# Fitting a nanobody to a bacterial VWA domain-containing protein

A surface that mixes charged and hydrophobic side chains poses an awkward problem: a binder has to cover the greasy parts without stripping water from charges it cannot pair. The site on this target, a bacterial VWA domain-containing protein, was of that kind, with glutamates, lysines and an arginine lying among phenylalanines and aliphatic residues, largely on helices and loops.

Target sequence: MKKDYLHICVVLDASGSMDHLTQTTQNTFDEFLETQRKFPGKTVFDLFQFSDEVKHLIQKTDLSAVSRKLMSDYVCGGMTAMNDAICTAIDTLGEMFASMPDSERPEKVLVAILTDGEENASQYFSAADVKQKIEHQKNVYSWEFMFLAANQDSVIQGEQIGLAPKDCFDFHANMSGLGTVKEALVERCCAIRTFPDDKNQ

Starting nanobody: QVQLQESGGGLVQAGGSLRLSCAASGSISSTVIYGWYRQAPGKEREFVAAILSTNSTEYADSVKGRFTISRDNAKNTVYLQMNSLKPEDTAVYYCAVYPIKELLVAYWGQGTQVTVSS

Predicted complex (target, then binder):
Amino acid sequence: MKKDYLHICVVLDASGSMDHLTQTTQNTFDEFLETQRKFPGKTVFDLFQFSDEVKHLIQKTDLSAVSRKLMSDYVCGGMTAMNDAICTAIDTLGEMFASMPDSERPEKVLVAILTDGEENASQYFSAADVKQKIEHQKNVYSWEFMFLAANQDSVIQGEQIGLAPKDCFDFHANMSGLGTVKEALVERCCAIRTFPDDKNQ
Amino acid sequence: QVQLQESGGGLVQAGGSLRLSCAASGSISSTVIYGWYRQAPGKEREFVAAILSTNSTEYADSVKGRFTISRDNAKNTVYLQMNSLKPEDTAVYYCAVYPIKELLVAYWGQGTQVTVSS
């Protein structure tokens, strides 16, 4: 694995209930990405958004090579195909890393899932499929996961998809709440980069 | 600026316990990561334990189950409870503070000596 390489993947709710927060969400994530550009080493970003369907909106973007705002194409509308989005993101990243020499694969992988609602539109994957994939990537490849849920008990929802309470974060669906999302993401990435993970030697 | 003062080090027999304290003063935000590191003579400084603002903790394998990190946010103080001490735990112990908004900057204490006799 490549030392000092963090791969960040965000799986982002773009359902109609998120529409009133579209610009705040864009700004929040563009600001988060700016903080990540300050770290030495390699940082690559992927974004999957979900509504009725899943879109791989930002693909394999090296943050040191691209300084422009990245979130402008995020737009909201429709339903909540969350299970399909999580599984598609995991499978896409897994296939991408499997095609790389081991020496070029990211030392650290973070998948952050942000939603303000419950699953209601997936066509291909169940909650059980999500749990199986998350547990596999955590236990075999030591991927890091965050589950950020608005206006609901993220611990209960996260447990159903295989996440421990320490990886689950509640926020309010407003500007202040998205500020706490940014802070949680920044802290998690700082810890991932700074402290050794003995599981991932 | 942040200033850190460690205390609680000393000489102890193998199997004994010590509790280290580190008080942070100055302009410090409430959103910080605390860490403990140690350096034995002739060795590089190594990670011992960390505690996040969420109280999630991480430990080096060599101390897991014997050492416990904790924090008191009202006092801006981090603690390291060290039980079942071994001679190989002999080192200068340093506390560190990582303010989240400064990302790349750790503030370090001057260190406190821990010596474990056989």

Nothing here was measured experimentally; all structures and binding effects were predicted by computation. A script chose the edits and made each mutant from the best design so far, the baseline. Residues are numbered sequentially along each chain, not by an antibody scheme, and edits always refer to the nanobody.

## 1. I33A+L52F

The starting nanobody had no reliable placement on the target, so neither Ile33 in CDR1 nor Leu52 in CDR2 had assignable partners. Trimming the first to alanine and enlarging the second to phenylalanine decreased predicted affinity. The mutant's placement was also uncertain, leaving no contacts to explain the loss.

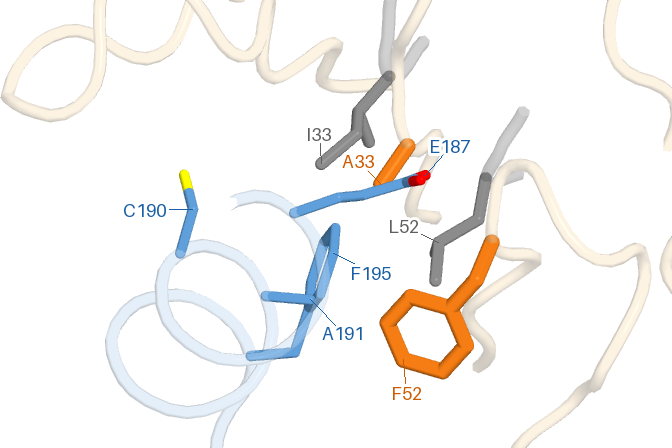
I33A+L52F near target Glu187, Cys190, Ala191 and Phe195, with old side chains in gray, new ones in orange and target residues in blue. Only one of the repeated predictions is pictured each time, with dashes for its possible hydrogen bonds; the description keeps to bonds found in a majority of the models.

## 2. L52I+S53R

These CDR2 edits moved the branch point of Leu52 toward the backbone and replaced Ser53, likewise without known partners, with a long cation. The mutant scored below the baseline. No dependable binding mode emerged, and the two effects could not be separated.

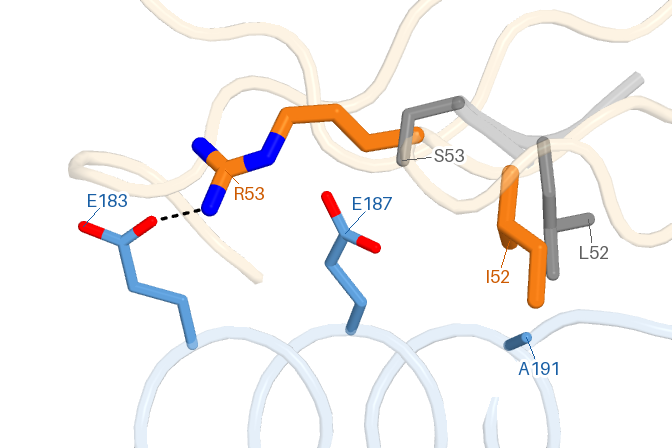
L52I+S53R with target Glu183, Glu187 and Ala191.

## 3. V32T+Y98F

Val32 in CDR1 traded a methyl for a hydroxyl, while Tyr98 in CDR3 lost its hydroxyl; neither had defined contacts. The pair came out behind in the prediction. The complex remained too uncertain to suggest why.

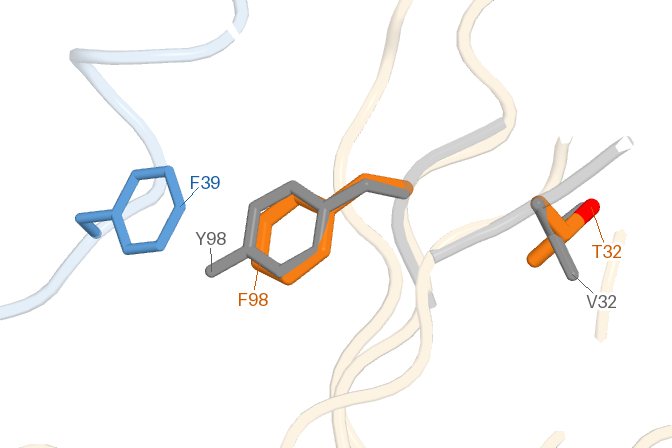
V32T+Y98F with target Phe39, the old binder superimposed on the new pose.

## 4. I100V+L104G

Two CDR3 residues with no established partners became smaller: Ile100 lost one carbon and Leu104 its whole side chain. Predicted affinity increased, and both edits entered the baseline.

The nanobody now took up a well-defined position. Its Val100 lay against target Val186 and Glu187, and Gly104 grazed target Phe39. Less bulk, or glycine's backbone freedom, may have let CDR3 settle, though neither edit could be credited alone.

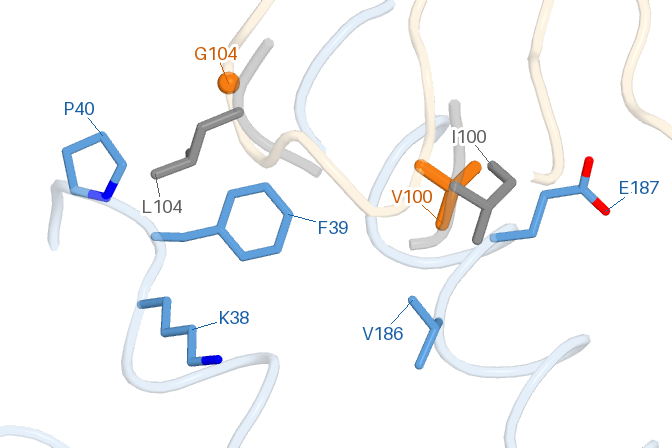
I100V+L104G with target Lys38, Phe39, Pro40, Val186 and Glu187.

## 5. L52F+E58M

In CDR2, Leu52 rested on target Glu187 and Ala191. Glu58 formed a salt bridge with target Lys166 but also sat near the target's acidic Glu144 and Asp198. With phenylalanine at 52 and methionine at 58, the mutant scored far below the baseline.

The defined binding mode disappeared. The ring may have been too bulky for leucine's place, consistent with the earlier mutant containing L52F, but the methionine could also have contributed.

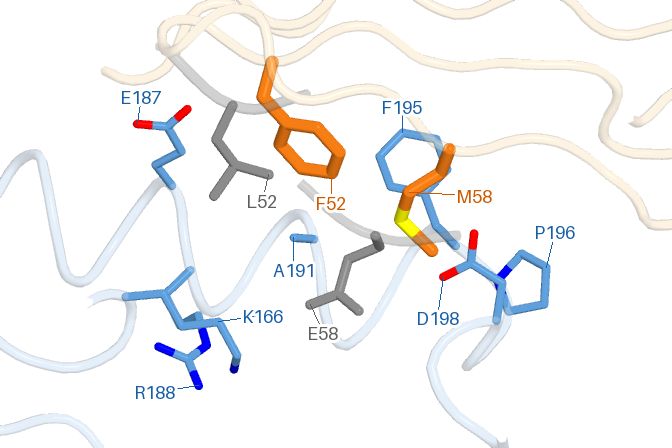
L52F+E58M amid target residues including Lys166, Glu187, Ala191 and Asp198.

## 6. L52P+Y98N

Proline replaced Leu52, which touched target Glu187 and Ala191, and asparagine replaced Tyr98, which leaned on target Thr194 and Phe195. Predicted affinity decreased sharply, and the nanobody could no longer be placed reliably. Both edits removed packing surface and proline also constrained the backbone, so either could plausibly have unseated it.

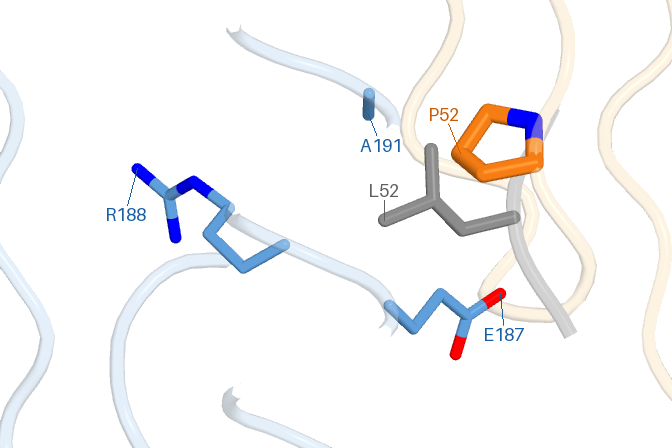
L52P with target Glu187, Arg188 and Ala191.

## 7. G104K

Gly104 in CDR3, only lightly in contact with target Phe39, became lysine. This single edit put the mutant far behind in the prediction, with no trustworthy arrangement of the complex.

Since the designs with leucine here had also lacked one, the loop probably needed glycine's small size or flexibility. A residue can matter a good deal while making little contact itself.

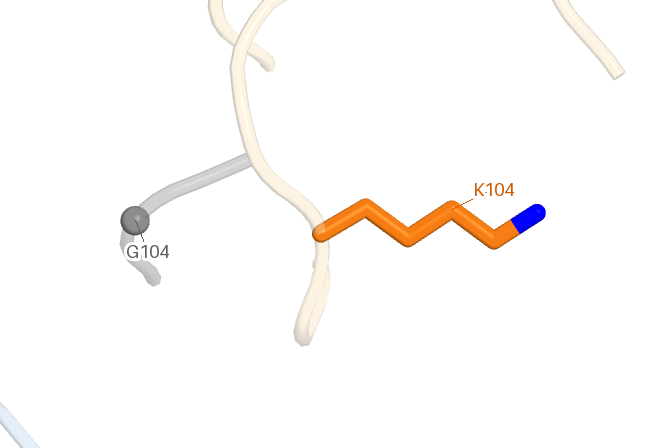
G104K superimposed on the baseline pose, with no target residue near enough to draw.

## 8. V32I+Y59H

Val32 in CDR1, which brushed target Glu187, grew into isoleucine, and Tyr59 in CDR2, which just reached target Asp198, became histidine. The mutant scored far below the baseline and lost its clear placement. Such marginal contacts did not explain so large a change.

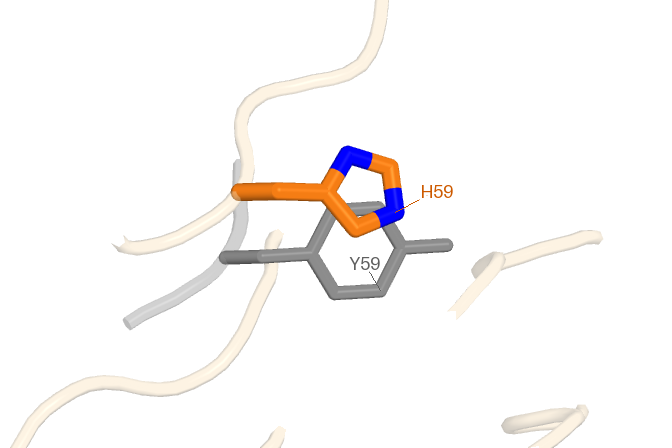
Y59H, with no target residue within drawing distance.

## 9. S53T+Y98E

Ser53 in CDR2 hydrogen-bonded to target Glu187 through both backbone and side chain, while Tyr98 covered target Thr194 and Phe195. Changing them to threonine and glutamate brought a large decrease in predicted affinity.

No new contacts could be trusted. A carboxylate would be a poor substitute for an aromatic ring beside target Phe195, although the extra methyl at nanobody position 53 might also have disturbed hydrogen bonding.

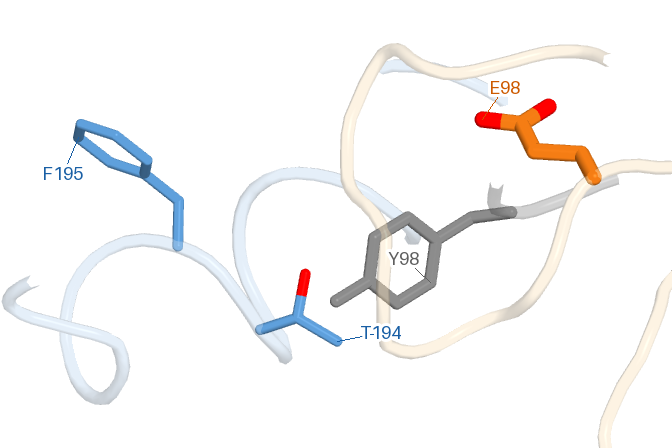
Y98E with target Thr194 and Phe195.

## 10. S53P+S56N

Two CDR2 serines changed: Ser53, the partner of target Glu187, to proline, and Ser56, at the fringe of target Lys166, to asparagine. The mutant came out far behind in the prediction, its orientation unresolved.

Proline has neither a backbone NH nor a hydroxyl to offer a carboxylate. That made it the likelier cause, though it was not tested alone.

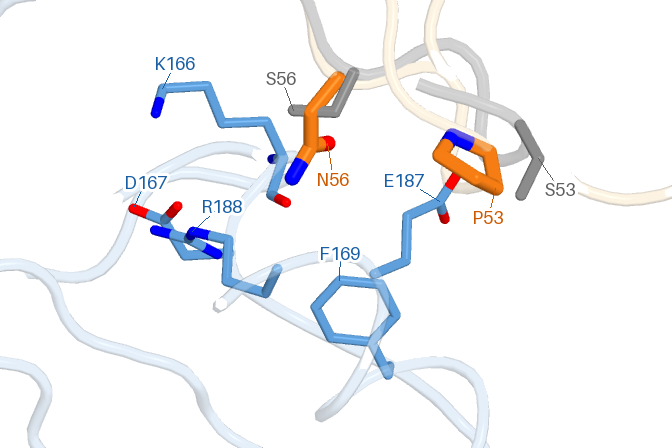
S53P+S56N superimposed on the baseline pose, with target Lys166, Asp167, Phe169, Glu187 and Arg188.

## 11. I33T

Ile33 in CDR1 lay against target Glu187, Cys190, Ala191 and Phe195. Threonine kept its branched shape in a smaller, polar form. Predicted affinity increased greatly, and this mutant became the baseline.

Thr33 hydrogen-bonded to target Glu187 while still touching Phe195. Elsewhere, nanobody Thr31 gained a hydrogen bond and packing with target Glu183, and Leu52 reached target Arg188. The likely benefit was that a carboxylate formerly flanked by hydrocarbon received a donor, while the neighbouring residues seated more closely. Alanine, tried earlier alongside L52F, had offered no such hydroxyl.

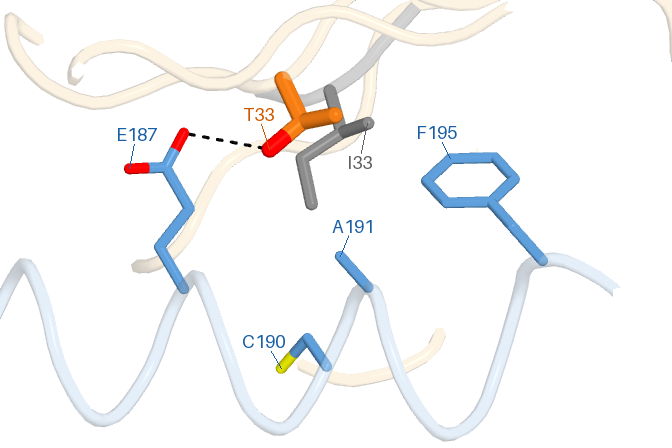
I33T with target Glu187, Cys190, Ala191 and Phe195.

## 12. T31H+T54M

Histidine replaced Thr31 in CDR1, now bonded to target Glu183, and methionine replaced Thr54 in CDR2, which sat against target Phe169. The result scored far below the baseline and had no convincing docked arrangement. Histidine may have been unable to reproduce threonine's short hydrogen-bonding reach, but methionine's share remained unknown.

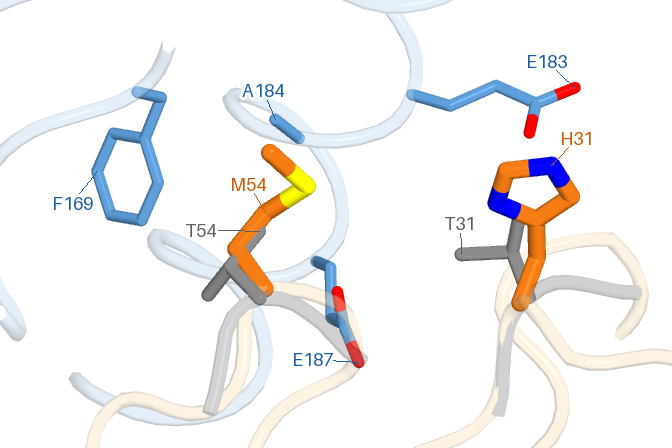
T31H+T54M superimposed on the baseline pose, with target Phe169, Glu183, Ala184 and Glu187.

## 13. T54P+S56T

Within CDR2, Thr54 contacted target Phe169, and Ser56 by now rested against target Lys166. When they became proline and threonine, respectively, predicted affinity decreased steeply. The binding geometry became uncertain, perhaps because a proline or an added branch restricted the turn of the loop.

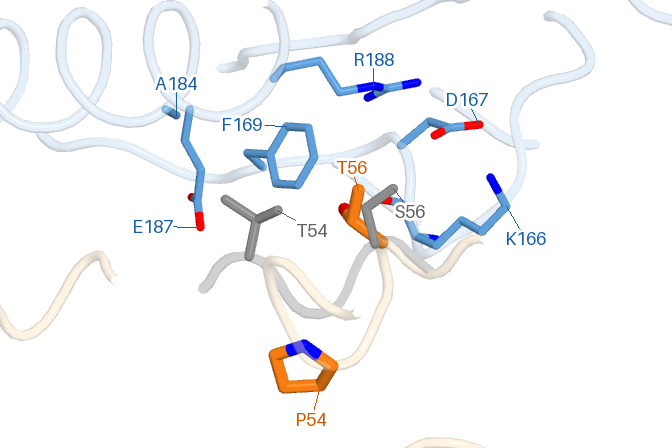
T54P+S56T superimposed on the baseline pose, near target residues including Lys166, Phe169 and Glu187.

## 14. S53I+Y59F

Each edit removed a CDR2 hydroxyl, one from Ser53, bonded to target Glu187, and one from Tyr59, in glancing contact with target Asp198. In the prediction this mutant fell far behind and found no settled position.

Isoleucine would put hydrocarbon bulk where serine had met a carboxylate. Crowding there would also fit the earlier mutant containing S53T, although a second edit clouded both cases.

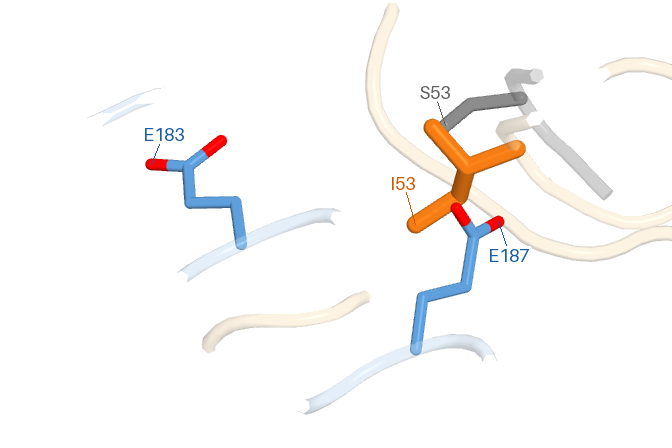
S53I superimposed on the baseline pose, with target Glu183 and Glu187.

## 15. E58R

Glu58 in CDR2 sat close to the like charge of target Glu144, and its earlier salt bridge to target Lys166 was no longer seen. Arginine reversed its charge. The mutant scored far above the baseline and replaced it.

Arg58 formed a salt bridge with target Glu144 and lay along Phe195 and Asp198, while the backbone of nanobody Tyr59 gained a hydrogen bond to Asp198. Turning repulsion into attraction, with added packing, apparently outweighed the nearby positive charge of target Arg188. Methionine, tried with L52F, had removed the acid but could not have supplied this ion pair.

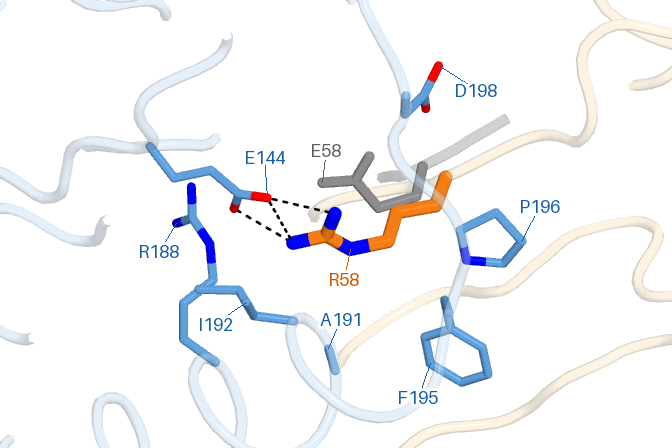
E58R among target residues including Glu144, Arg188, Phe195 and Asp198.

## 16. I28L+T54F

Ile28 in CDR1, which had no persistent target contact, became leucine, and Thr54, against target Phe169, became phenylalanine. The pair came out ahead in the prediction, and both edits were carried forward.

Phe54 kept the contact with target Phe169, spread across Thr180, Glu183, Ala184 and Glu187, and made a backbone hydrogen bond to Glu187. Nanobody Ser53 lost its side-chain bond to that glutamate. Leu28 still had no steady partner, so the ring's broader coverage was the likelier source of the gain, although no mutant isolated it.

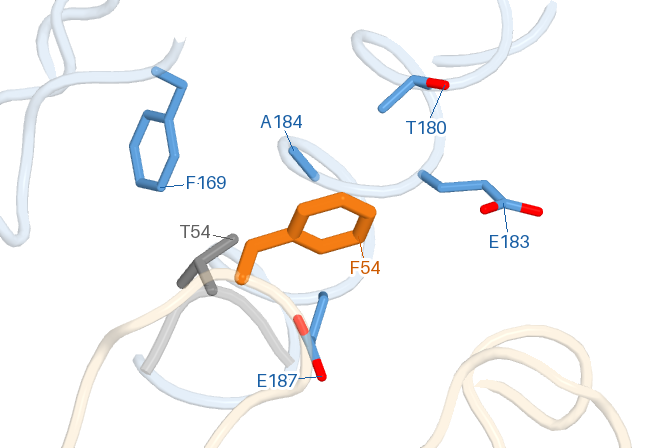
T54F with target Phe169, Thr180, Glu183, Ala184 and Glu187.

## 17. T31I

Thr31 in CDR1, hydrogen-bonded to target Glu183, was exchanged for isoleucine. Predicted affinity decreased, and the baseline kept threonine.

Ile31 still touched target Glu183 but could not donate a hydrogen bond. Much as at nanobody position 33, a hydroxyl seemed to suit the neighbouring glutamate better than hydrocarbon did.

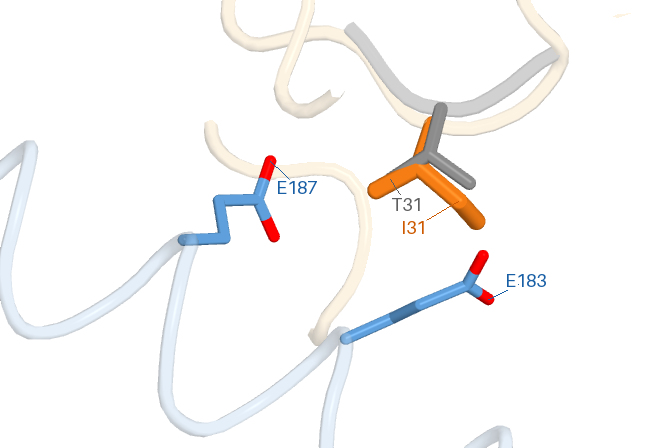
T31I with target Glu183 and Glu187.

## The resulting design and the target's preferences

The best design was mutant 16, carrying I28L+I33T+T54F+E58R+I100V+L104G. It scored far above the starting nanobody and had a confidently modelled interface.

Final sequence: QVQLQESGGGLVQAGGSLRLSCAASGSLSSTVTYGWYRQAPGKEREFVAAILSFNSTRYADSVKGRFTISRDNAKNTVYLQMNSLKPEDTAVYYCAVYPVKELGVAYWGQGTQVTVSS

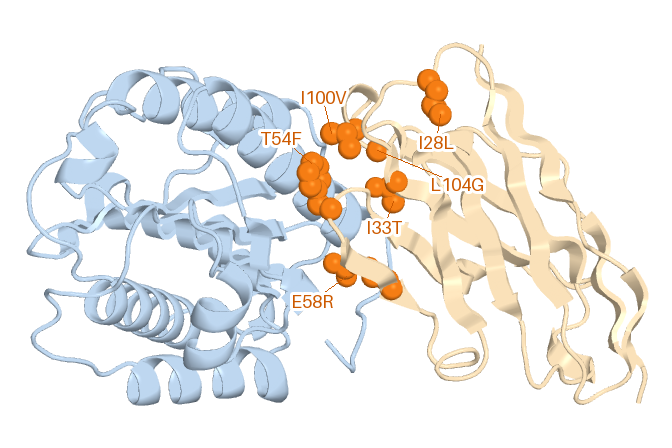
The whole final complex, with the target in pale blue, the nanobody in pale orange and side chains that differ from the start as orange spheres.

The predictions favored small hydrogen-bond donors facing the target's helical glutamates: nanobody Thr31 for Glu183, and Thr33, together with the backbone at 53 and 54, for Glu187. They also favored arginine at nanobody position 58, opposite target Glu144. Framework Lys64 supplied another salt bridge, to target Asp198.

Hydrophobic packing surrounded these polar contacts. Target Phe195 was covered by nanobody residues including Phe47, Ala50 and Tyr98. The preferred design placed leucine at 52 against target Ala191, an aromatic ring at 54 by target Phe169, valine at 100 on target Val186, and Leu103 against target Thr35, Lys38 and Phe39, with glycine beside it at 104.

Single edits argued against isoleucine at nanobody positions 31 and 33, glutamate at 58 and lysine at 104. Less directly, paired edits argued against proline in CDR2 and against replacing Val32, Leu52, Ser53, Ser56, Tyr59 or Tyr98. Overall, the predictions favored a binder that covered the hydrophobic patches while giving the acids among them a donor or a countercharge.